Q: The target is an ATP-grasp fold RimK-type domain-containing protein from Flavobacteriaceae, possibly just one domain of it: MNKKLLLFFLFTTSIGFSQQIEFGPNISYGFTNIANSRVTEGRAVIGDALWNINEGFSVLYYFGNPHQKGTNGIHFEFVNSKRGSKSESNSGSEYNFDSNSLNLNYRRAGSLGNNFGIYADLGFGYNILDNNNIYSGNIDELSAFKKVNTNLTIKTNEITFLFALGVDKLILKDNFVVFFELNGDAGITKINEGSGSYRTQSMGFSTGIRYIINVKKKELN

The starting design is a 67-residue minibinder: SDAAKEFLKEAYEEAKEFLKERGLTPEDLKEKSPGEVFDLFKEAADKGQSFKVKFYGWLAFFLSLFR

Folding the sequences together gives this model.
């Protein structure tokens, strides 16, 4: 009984302090567009997808081992991306902004067996938009955009709602994880000054690799 | 949640209409290669379809990779 009681005590205390930290880079491919939720359909001349390759870096903190059981986590991400839109049709005119995003997600993750996992994220992002050199292409289309929202001035920030769904696999003796992820976001706050309400959206998929640090509890002395 | 279910239902109905305009049904996507599904998704995004149609297409593409 004393040995069984000791093992039970060690087991229960170890469970209470188990956690896993991951970090690593990713790349993504997807589209971005500018949506206008308040302008009637007769005025919008932008909204077509602008396709980009983007890059990011993540830090995840899991409150357990996601490849053994259902586990909650916190996912921090920095993303360097382009946001914006093409003008209507294939004219080649674009509005785009270089963007740096600071993203915070809640993650729910679980095991699919054989070192595979599945997860979902929901969160919020803070986008810092660089509004220099935001237009390329046909000047007439720039005038049409400004006509729809006269005196359009683009802010340098946007708050977004984030979502993701992905799968991952432990590799290299469980020291690394590779993942494949569908993700996207939608602006909560407008990007323009003045009248009208323009927001960015994006949707794409990502892949990357993360290094795993297992934070194991020390045995009770 | 009820909101997520309503979103998915609306996305399905809008995507069904998008596919119908192209002579397709949602069931037809199960027979398409991942590349063919991606091309439909790309068309929806390129032509400024609603966020719901684009989401459906992106999800369909993602799922097609695991058939």
């Amino acid at each position: 009984m004393n040995k069984k009681l000791l093992l039970f005590f060690l087991f229960t205390t170890s469970i209470g302090f188990s956690q896993q930290i991951e970090f690593g880079p990713n790349i993504s491919y997807g589209f971005t567009n500018i949506a206008n939720s308040r302008v009637t359909e007769g005025r919008a001349v932008i909204g077509d997808a602008l396709w980009n390759i983007n890059e990011g870096f993540s830090v995840l903190y899991y409150f357990g081992n996601p490849h053994q059981k259902g586990t909650n986590g916190i996912h921090f991400e920095f993303v360097n991306s382009k946001r914006g839109s093409k003008s209507e049709s294939n004219s080649g005119s674009e509005y785009n902004f270089d963007s740096n995003s600071l993203n915070l997600n809640y993650r729910r993750a679980g095991s699919l067996g054989n070192n595979f996992g599945i997860y979902a994220d929901l969160g919020f992002g803070y986008n810092i938009l660089d509004n220099n050199n935001i237009y390329s292409g046909n000047i007439d289309e720039l005038s049409a955009f400004k006509k729809v929202n006269t005196n359009l001035t683009i802010k340098t920030n946007e708050i977004t709602f984030l979502f993701a769904l992905g799968v991952d696999k432990l590799i290299l003796k469980d020291n690394f994880v590779v993942f494949f992820e569908l993700n996207g976001d939608a602006g909560i706050t407008k990007i323009n000054e003045g009248s009208g309400s323009y927001r960015t959206q994006s949707m794409g998929f990502s892949t990357g690799i993360r290094y795993i640090i297992n934070v194991k509890k020390k045995e009770l002395n | 949640s009820d909101a997520a279910k309503e979103f998915l239902k609306e996305a399905y109905e809008e995507a069904k209409e998008f596919l119908k305009e192209r002579g397709l049904t949602p069931e037809d996507l199960k027979e398409k290669s991942p590349g063919e599904v991606f091309d439909l998704f790309k068309e929806a995004a390129d032509k400024g379809q609603s966020f719901k149609v684009k989401f459906y297409g992106w999800l369909a593409f993602f799922l097609s990779l695991f058939r």

Where do they meet?

A: The binder's third and fourth helices lie against target strands bearing Phe31, Trp51, Phe163, Leu165, Val167, Phe180, Leu182, Met203 and Phe205, a largely hydrophobic surface. All structures and outcomes here are predictions, with no measured affinities behind them.

Q: Binder Phe38, in helix 3, rests on target Trp51. Would Phe38 to Leu improve the binder?

A: Probably not; predicted binding is worse. The mutant has no reliable placement on the target. Leucine is still hydrophobic, so the ring's reach or flat shape may matter.

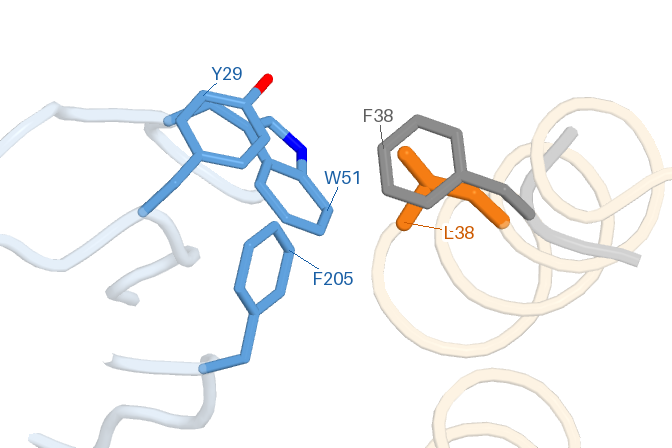
Phe38 to Leu near target Tyr29, Trp51 and Phe205, with the old side chain gray, the new one orange and target residues blue. Only one of the repeated predictions is pictured each time, with dashes for its possible hydrogen bonds; the discussion ignores those that don't recur across predictions.

Q: Binder Ala45 touches target Phe31 and Trp51 and makes a backbone hydrogen bond with target Ala49. Phe51, in binder helix 4, meets target Phe163 and Met203. Is combining Ala45 to Tyr with Phe51 to Asn neutral?

A: No, it's predicted to be very detrimental, leaving the binding mode uncertain. Tyrosine could crowd a tight spot, or asparagine could sacrifice hydrophobic contact; their effects can't be separated.

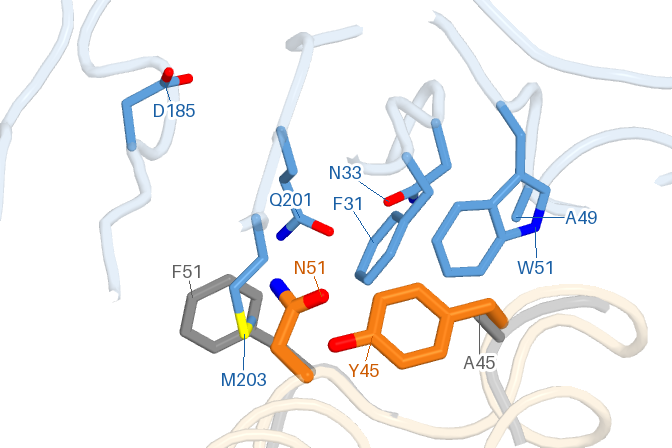
Ala45 to Tyr and Phe51 to Asn, overlaid on the parent's pose, near target Phe31, Trp51 and Met203.

Q: Binder Asp46 hydrogen-bonds to target Trp51. True or false: with Asp46 to Ser, predicted binding falls below that of the parent sequence, the best design so far.

A: True, it's predicted to bind far less well, with no dependable pose. Serine is shorter and uncharged, and may be unable to keep that bond.

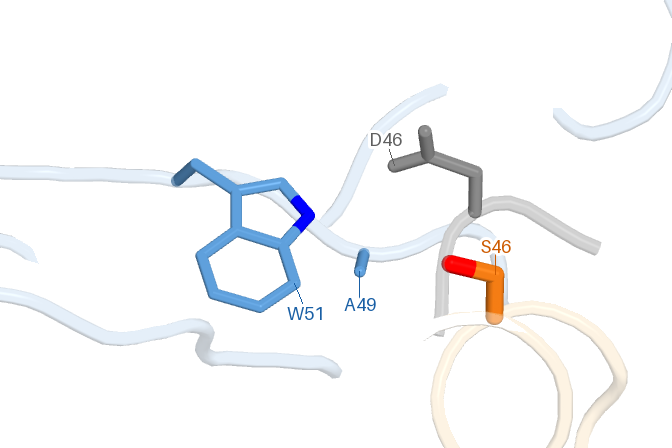
Asp46 to Ser beside target Ala49 and Trp51.

Q: Binder Lys42 lies against target Trp51, and binder Phe55 against target Phe163 and Met203. Assume Lys42 to Trp and Phe55 to Tyr are introduced. Is binding predicted to drop?

A: Yes, steeply, and the complex becomes uncertain. A rigid indole might not fit where a flexible lysine does, or tyrosine's hydroxyl might be poorly accommodated among nonpolar neighbors.

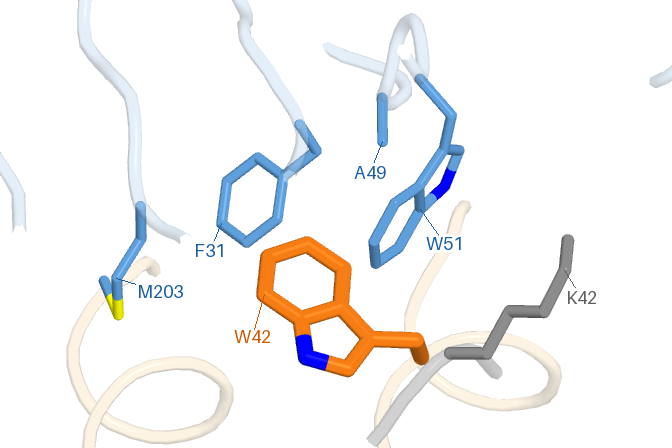
Lys42 to Trp, overlaid on the parent's pose, near target Phe31 and Trp51.

Q: Phe7, in binder helix 1, has no persistent target contact, while Ala45 sits against target Phe31 and Trp51. Would Phe7 to Tyr with Ala45 to Met be expected to raise or lower binding?

A: The pair is predicted to lower it greatly. No trustworthy pose emerges. Crowding at position 45 is plausible, but the added hydroxyl at position 7 could also disturb the binder's fold.

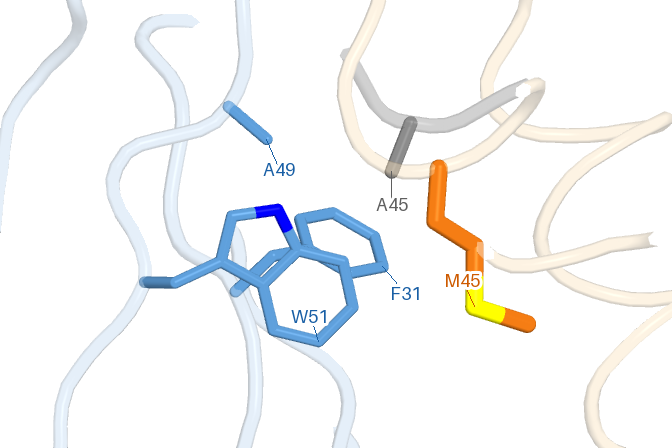
Ala45 to Met near target Phe31, Ala49 and Trp51.

Q: Binder Leu59, in helix 4, touches target Leu182. Would Leu59 to Phe make a better binder?

A: Probably not; it looks much worse in the prediction, and its position on the target is unresolved. The ring may be too bulky for this leucine-to-leucine contact.

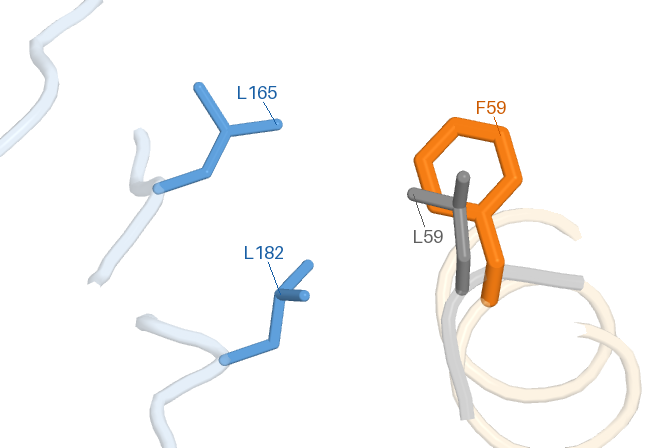
Leu59 to Phe near target Leu165 and Leu182.

Q: Ala15, in binder helix 1, makes no lasting target contact. Binder Trp58 touches target Trp51, Leu182, Met203, Gly204 and Phe205, and hydrogen-bonds to the Gly204 backbone. Is Ala15 to Gly with Trp58 to Ala neutral?

A: No, it's predicted to be highly beneficial, and this mutant becomes the parent sequence. Gly15 stays off the interface, while Ala58 retains target Leu182, Met203 and Phe205. Binder Phe62 gains contact with target Phe205, although binder Lys54 loses its hydrogen bond to target Asn33. Removing the indole may let the helix settle better against the strands, but neither substitution is assessed alone.

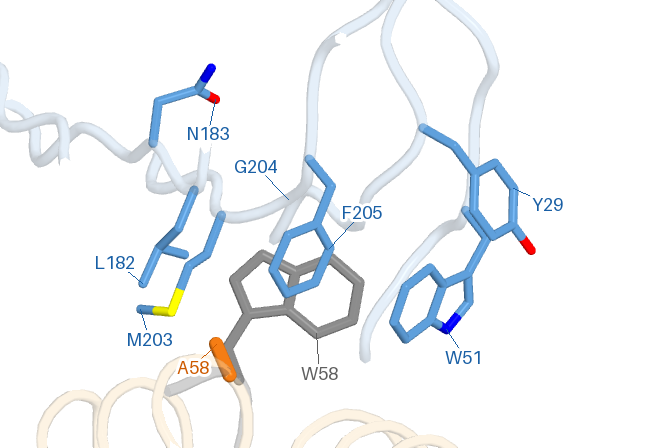
Trp58 to Ala among target Trp51, Leu182, Met203, Gly204 and Phe205.

Q: In this parent, binder Lys42 still touches target Trp51, and Ala45 touches target Phe31 and Trp51. True or false: Lys42 to Ile with Ala45 to Met is expected to weaken binding.

A: True, modelled binding is far weaker, with no convincing arrangement. Branched isoleucine may fit poorly against the tryptophan, or methionine may need more room than there is.

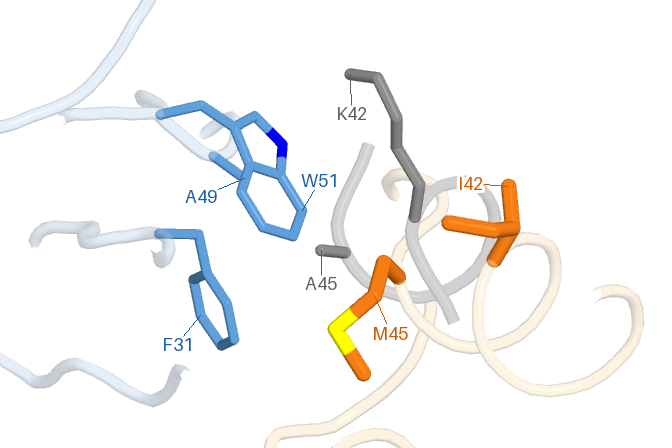
Lys42 to Ile and Ala45 to Met near target Phe31, Ala49 and Trp51.

Q: Binder Phe41, in helix 3, now contacts target Phe31, Trp51 and Phe205. Given Phe41 to Met, is binding predicted to drop?

A: Yes, sharply, and the pose is in doubt. A flexible methionine probably cannot replace a flat ring in this aromatic cluster.

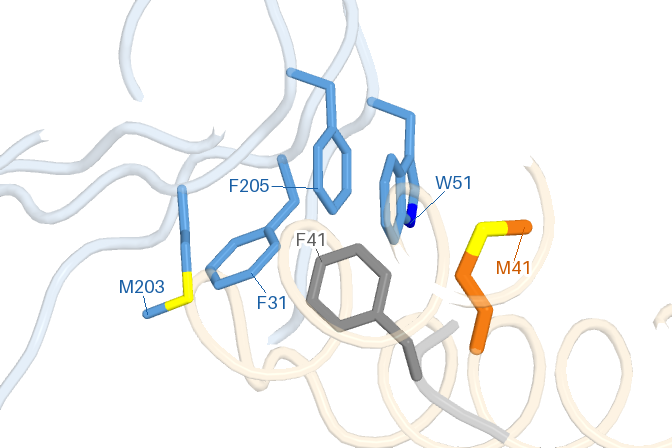
Phe41 to Met, overlaid on the parent's pose, near target Phe31, Trp51 and Phe205.

Q: Binder Lys54, in helix 4, lies against target Phe31 and Met203. Would Lys54 to Tyr be expected to raise or lower binding?

A: Lower it, most likely by a lot. The mutant can't be placed reliably. Tyrosine's broad ring may be the wrong shape for the space.

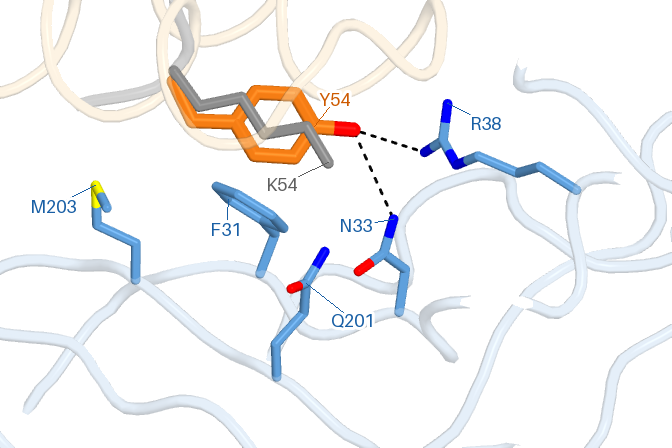
Lys54 to Tyr near target Phe31, Asn33 and Met203.

Q: Binder Phe51 currently touches target Phe163, Gln201 and Met203. Would Phe51 to His be an improvement?

A: Probably not; the prediction is far worse and gives no settled pose. Histidine keeps a ring, but a smaller, more polar one, which likely suits the target's phenylalanine and methionine less well.

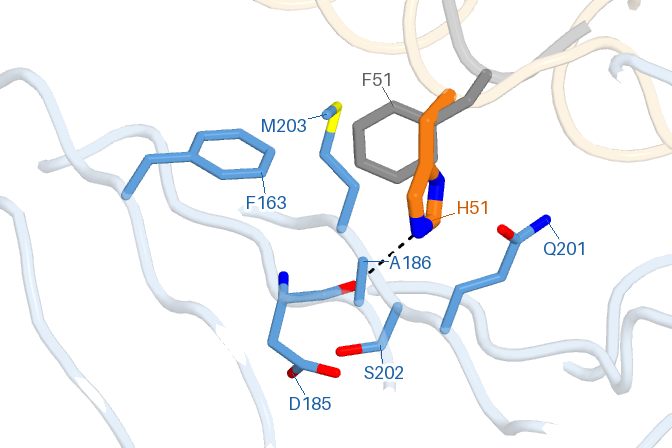
Phe51 to His near target Phe163, Gln201 and Met203.

Q: Back at binder Lys54, against target Phe31 and Met203, is Lys54 to Ile neutral?

A: No, it's predicted to be beneficial, and it joins the parent sequence. Isoleucine touches the same target residues. It plausibly offers them a compact nonpolar surface without lysine's charge or tyrosine's bulk.

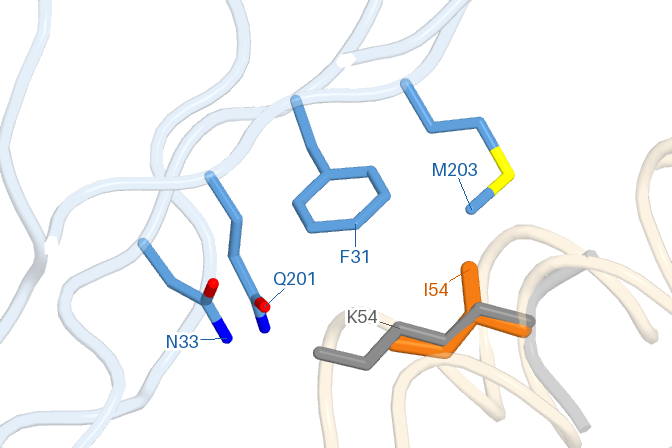
Lys54 to Ile near target Phe31, Asn33 and Met203.

Q: Binder Ala45 remains against target Phe31 and Trp51, and binder Phe66 touches target Val167. True or false: the mutant with Ala45 to Trp and Phe66 to Tyr is predicted to bind less well than the parent.

A: True, far less well by prediction, and without a credible pose. Every enlargement of Ala45 has fared badly, suggesting limited room. Each comes with another substitution, though, and here the hydroxyl near the target's valine could contribute.

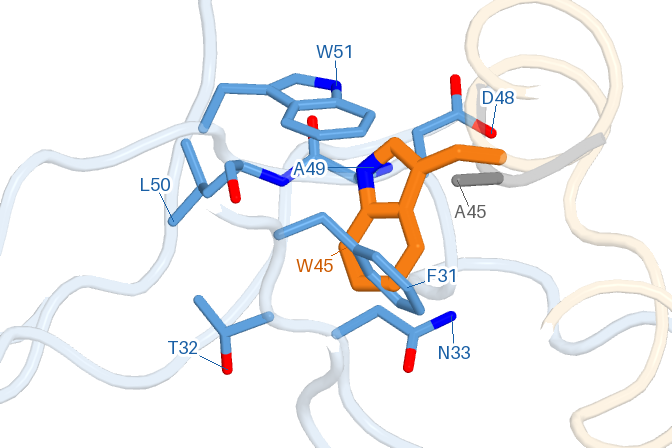
Ala45 to Trp, overlaid on the parent's pose, near target Phe31, Ala49 and Trp51.

Q: Binder Asp46 hydrogen-bonds to target Trp51, and binder Ile54 meets target Phe31 and Met203. Suppose Asp46 to Glu and Ile54 to Leu are introduced. Is binding predicted to drop?

A: Yes, heavily, and the binding mode becomes unclear. Both preserve chemistry but alter geometry. Glutamate's extra length could misplace the hydrogen bond, or leucine's different branching could spoil the fit.

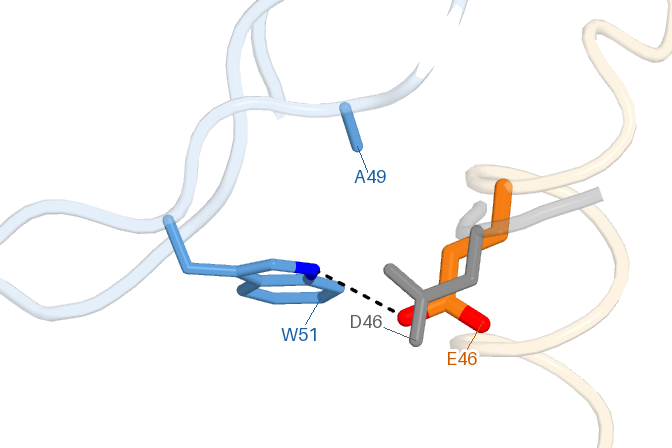
Asp46 to Glu beside target Ala49 and Trp51.

Q: Binder Phe41 sits among target Phe31, Trp51 and Phe205, and binder Phe61 also touches Phe205. Would Phe41 to Met with Phe61 to Leu be predicted to raise or lower binding?

A: They are expected to lower it substantially, with no well-defined complex. Phe41 to Met alone is very damaging in an earlier parent, so losing that ring could suffice. The effect of Leu61 remains unknown.

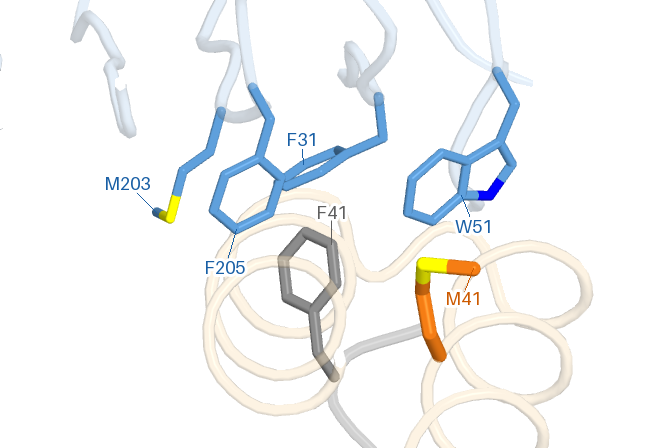
Phe41 to Met, overlaid on the parent's pose, among target Phe31, Trp51, Met203 and Phe205.

Q: Gly57, in binder helix 4, has no consistent target contact. Would Gly57 to Leu make the binder better?

A: Probably, yes; predicted binding improves, and the substitution is kept. Leu57 makes no consistent target contact either, so contacts don't explain the gain. Leucine favors helices more than glycine does and may steady this one.

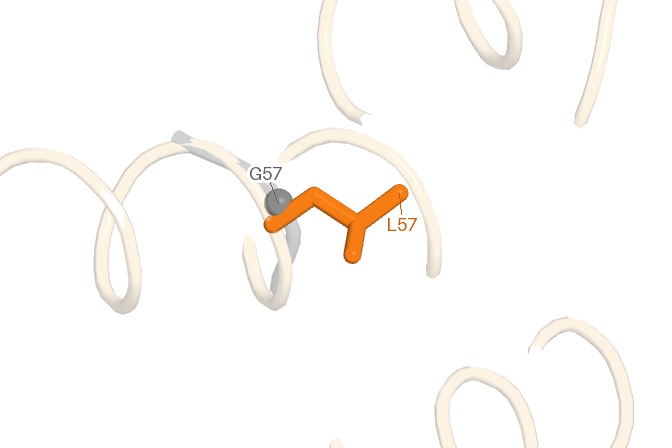
Gly57 to Leu, with no target residue close enough to be drawn.

Q: Which design is best overall?

A: The one carrying Ala15 to Gly, Lys54 to Ile, Gly57 to Leu and Trp58 to Ala. It is predicted to bind far better than the start, with a confidently modelled interface.

Its sequence is: SDAAKEFLKEAYEEGKEFLKERGLTPEDLKEKSPGEVFDLFKEAADKGQSFKVIFYLALAFFLSLFR

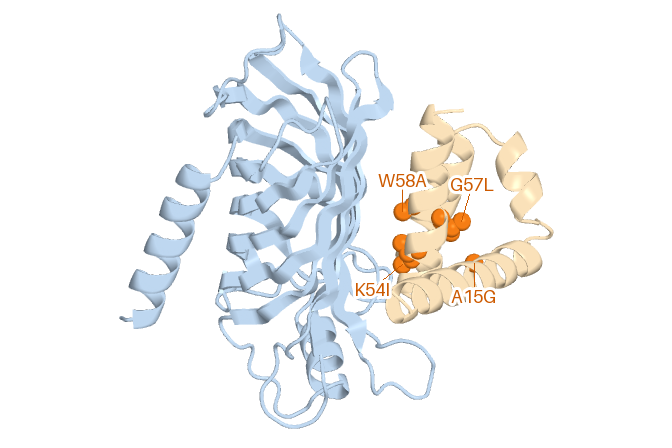
The final complex, with the target pale blue, the binder pale orange and side chains that differ from the start as orange spheres.

Q: What does this target want from a binder?

A: The predictions favor a closely fitted hydrophobic face. In binder helix 3, that means aromatic rings at 38 and 41: Phe38 ends up against target Tyr29 and Phe205, and Phe41 against target Phe31, Trp51 and Phe205. Asp46 supplies a hydrogen bond to target Trp51. Lys42 and a small Ala45 also look worth keeping, though that evidence comes from paired substitutions.

In helix 4, they favor nonpolar Phe51 by target Phe163 and Met203, compact Ile54 by target Phe31 and Met203, and helix-forming Leu57. Leu59 and probably a small residue at 58 suit target Leu182. Binder Phe55, Phe61, Phe62, Leu65 and Phe66 complete the modelled face, although none is varied alone.

The predictions argue against replacing the rings at 38 and 41 with non-aromatic chains, shortening Asp46, making position 51 polar, or putting aromatic bulk at 54 or 59.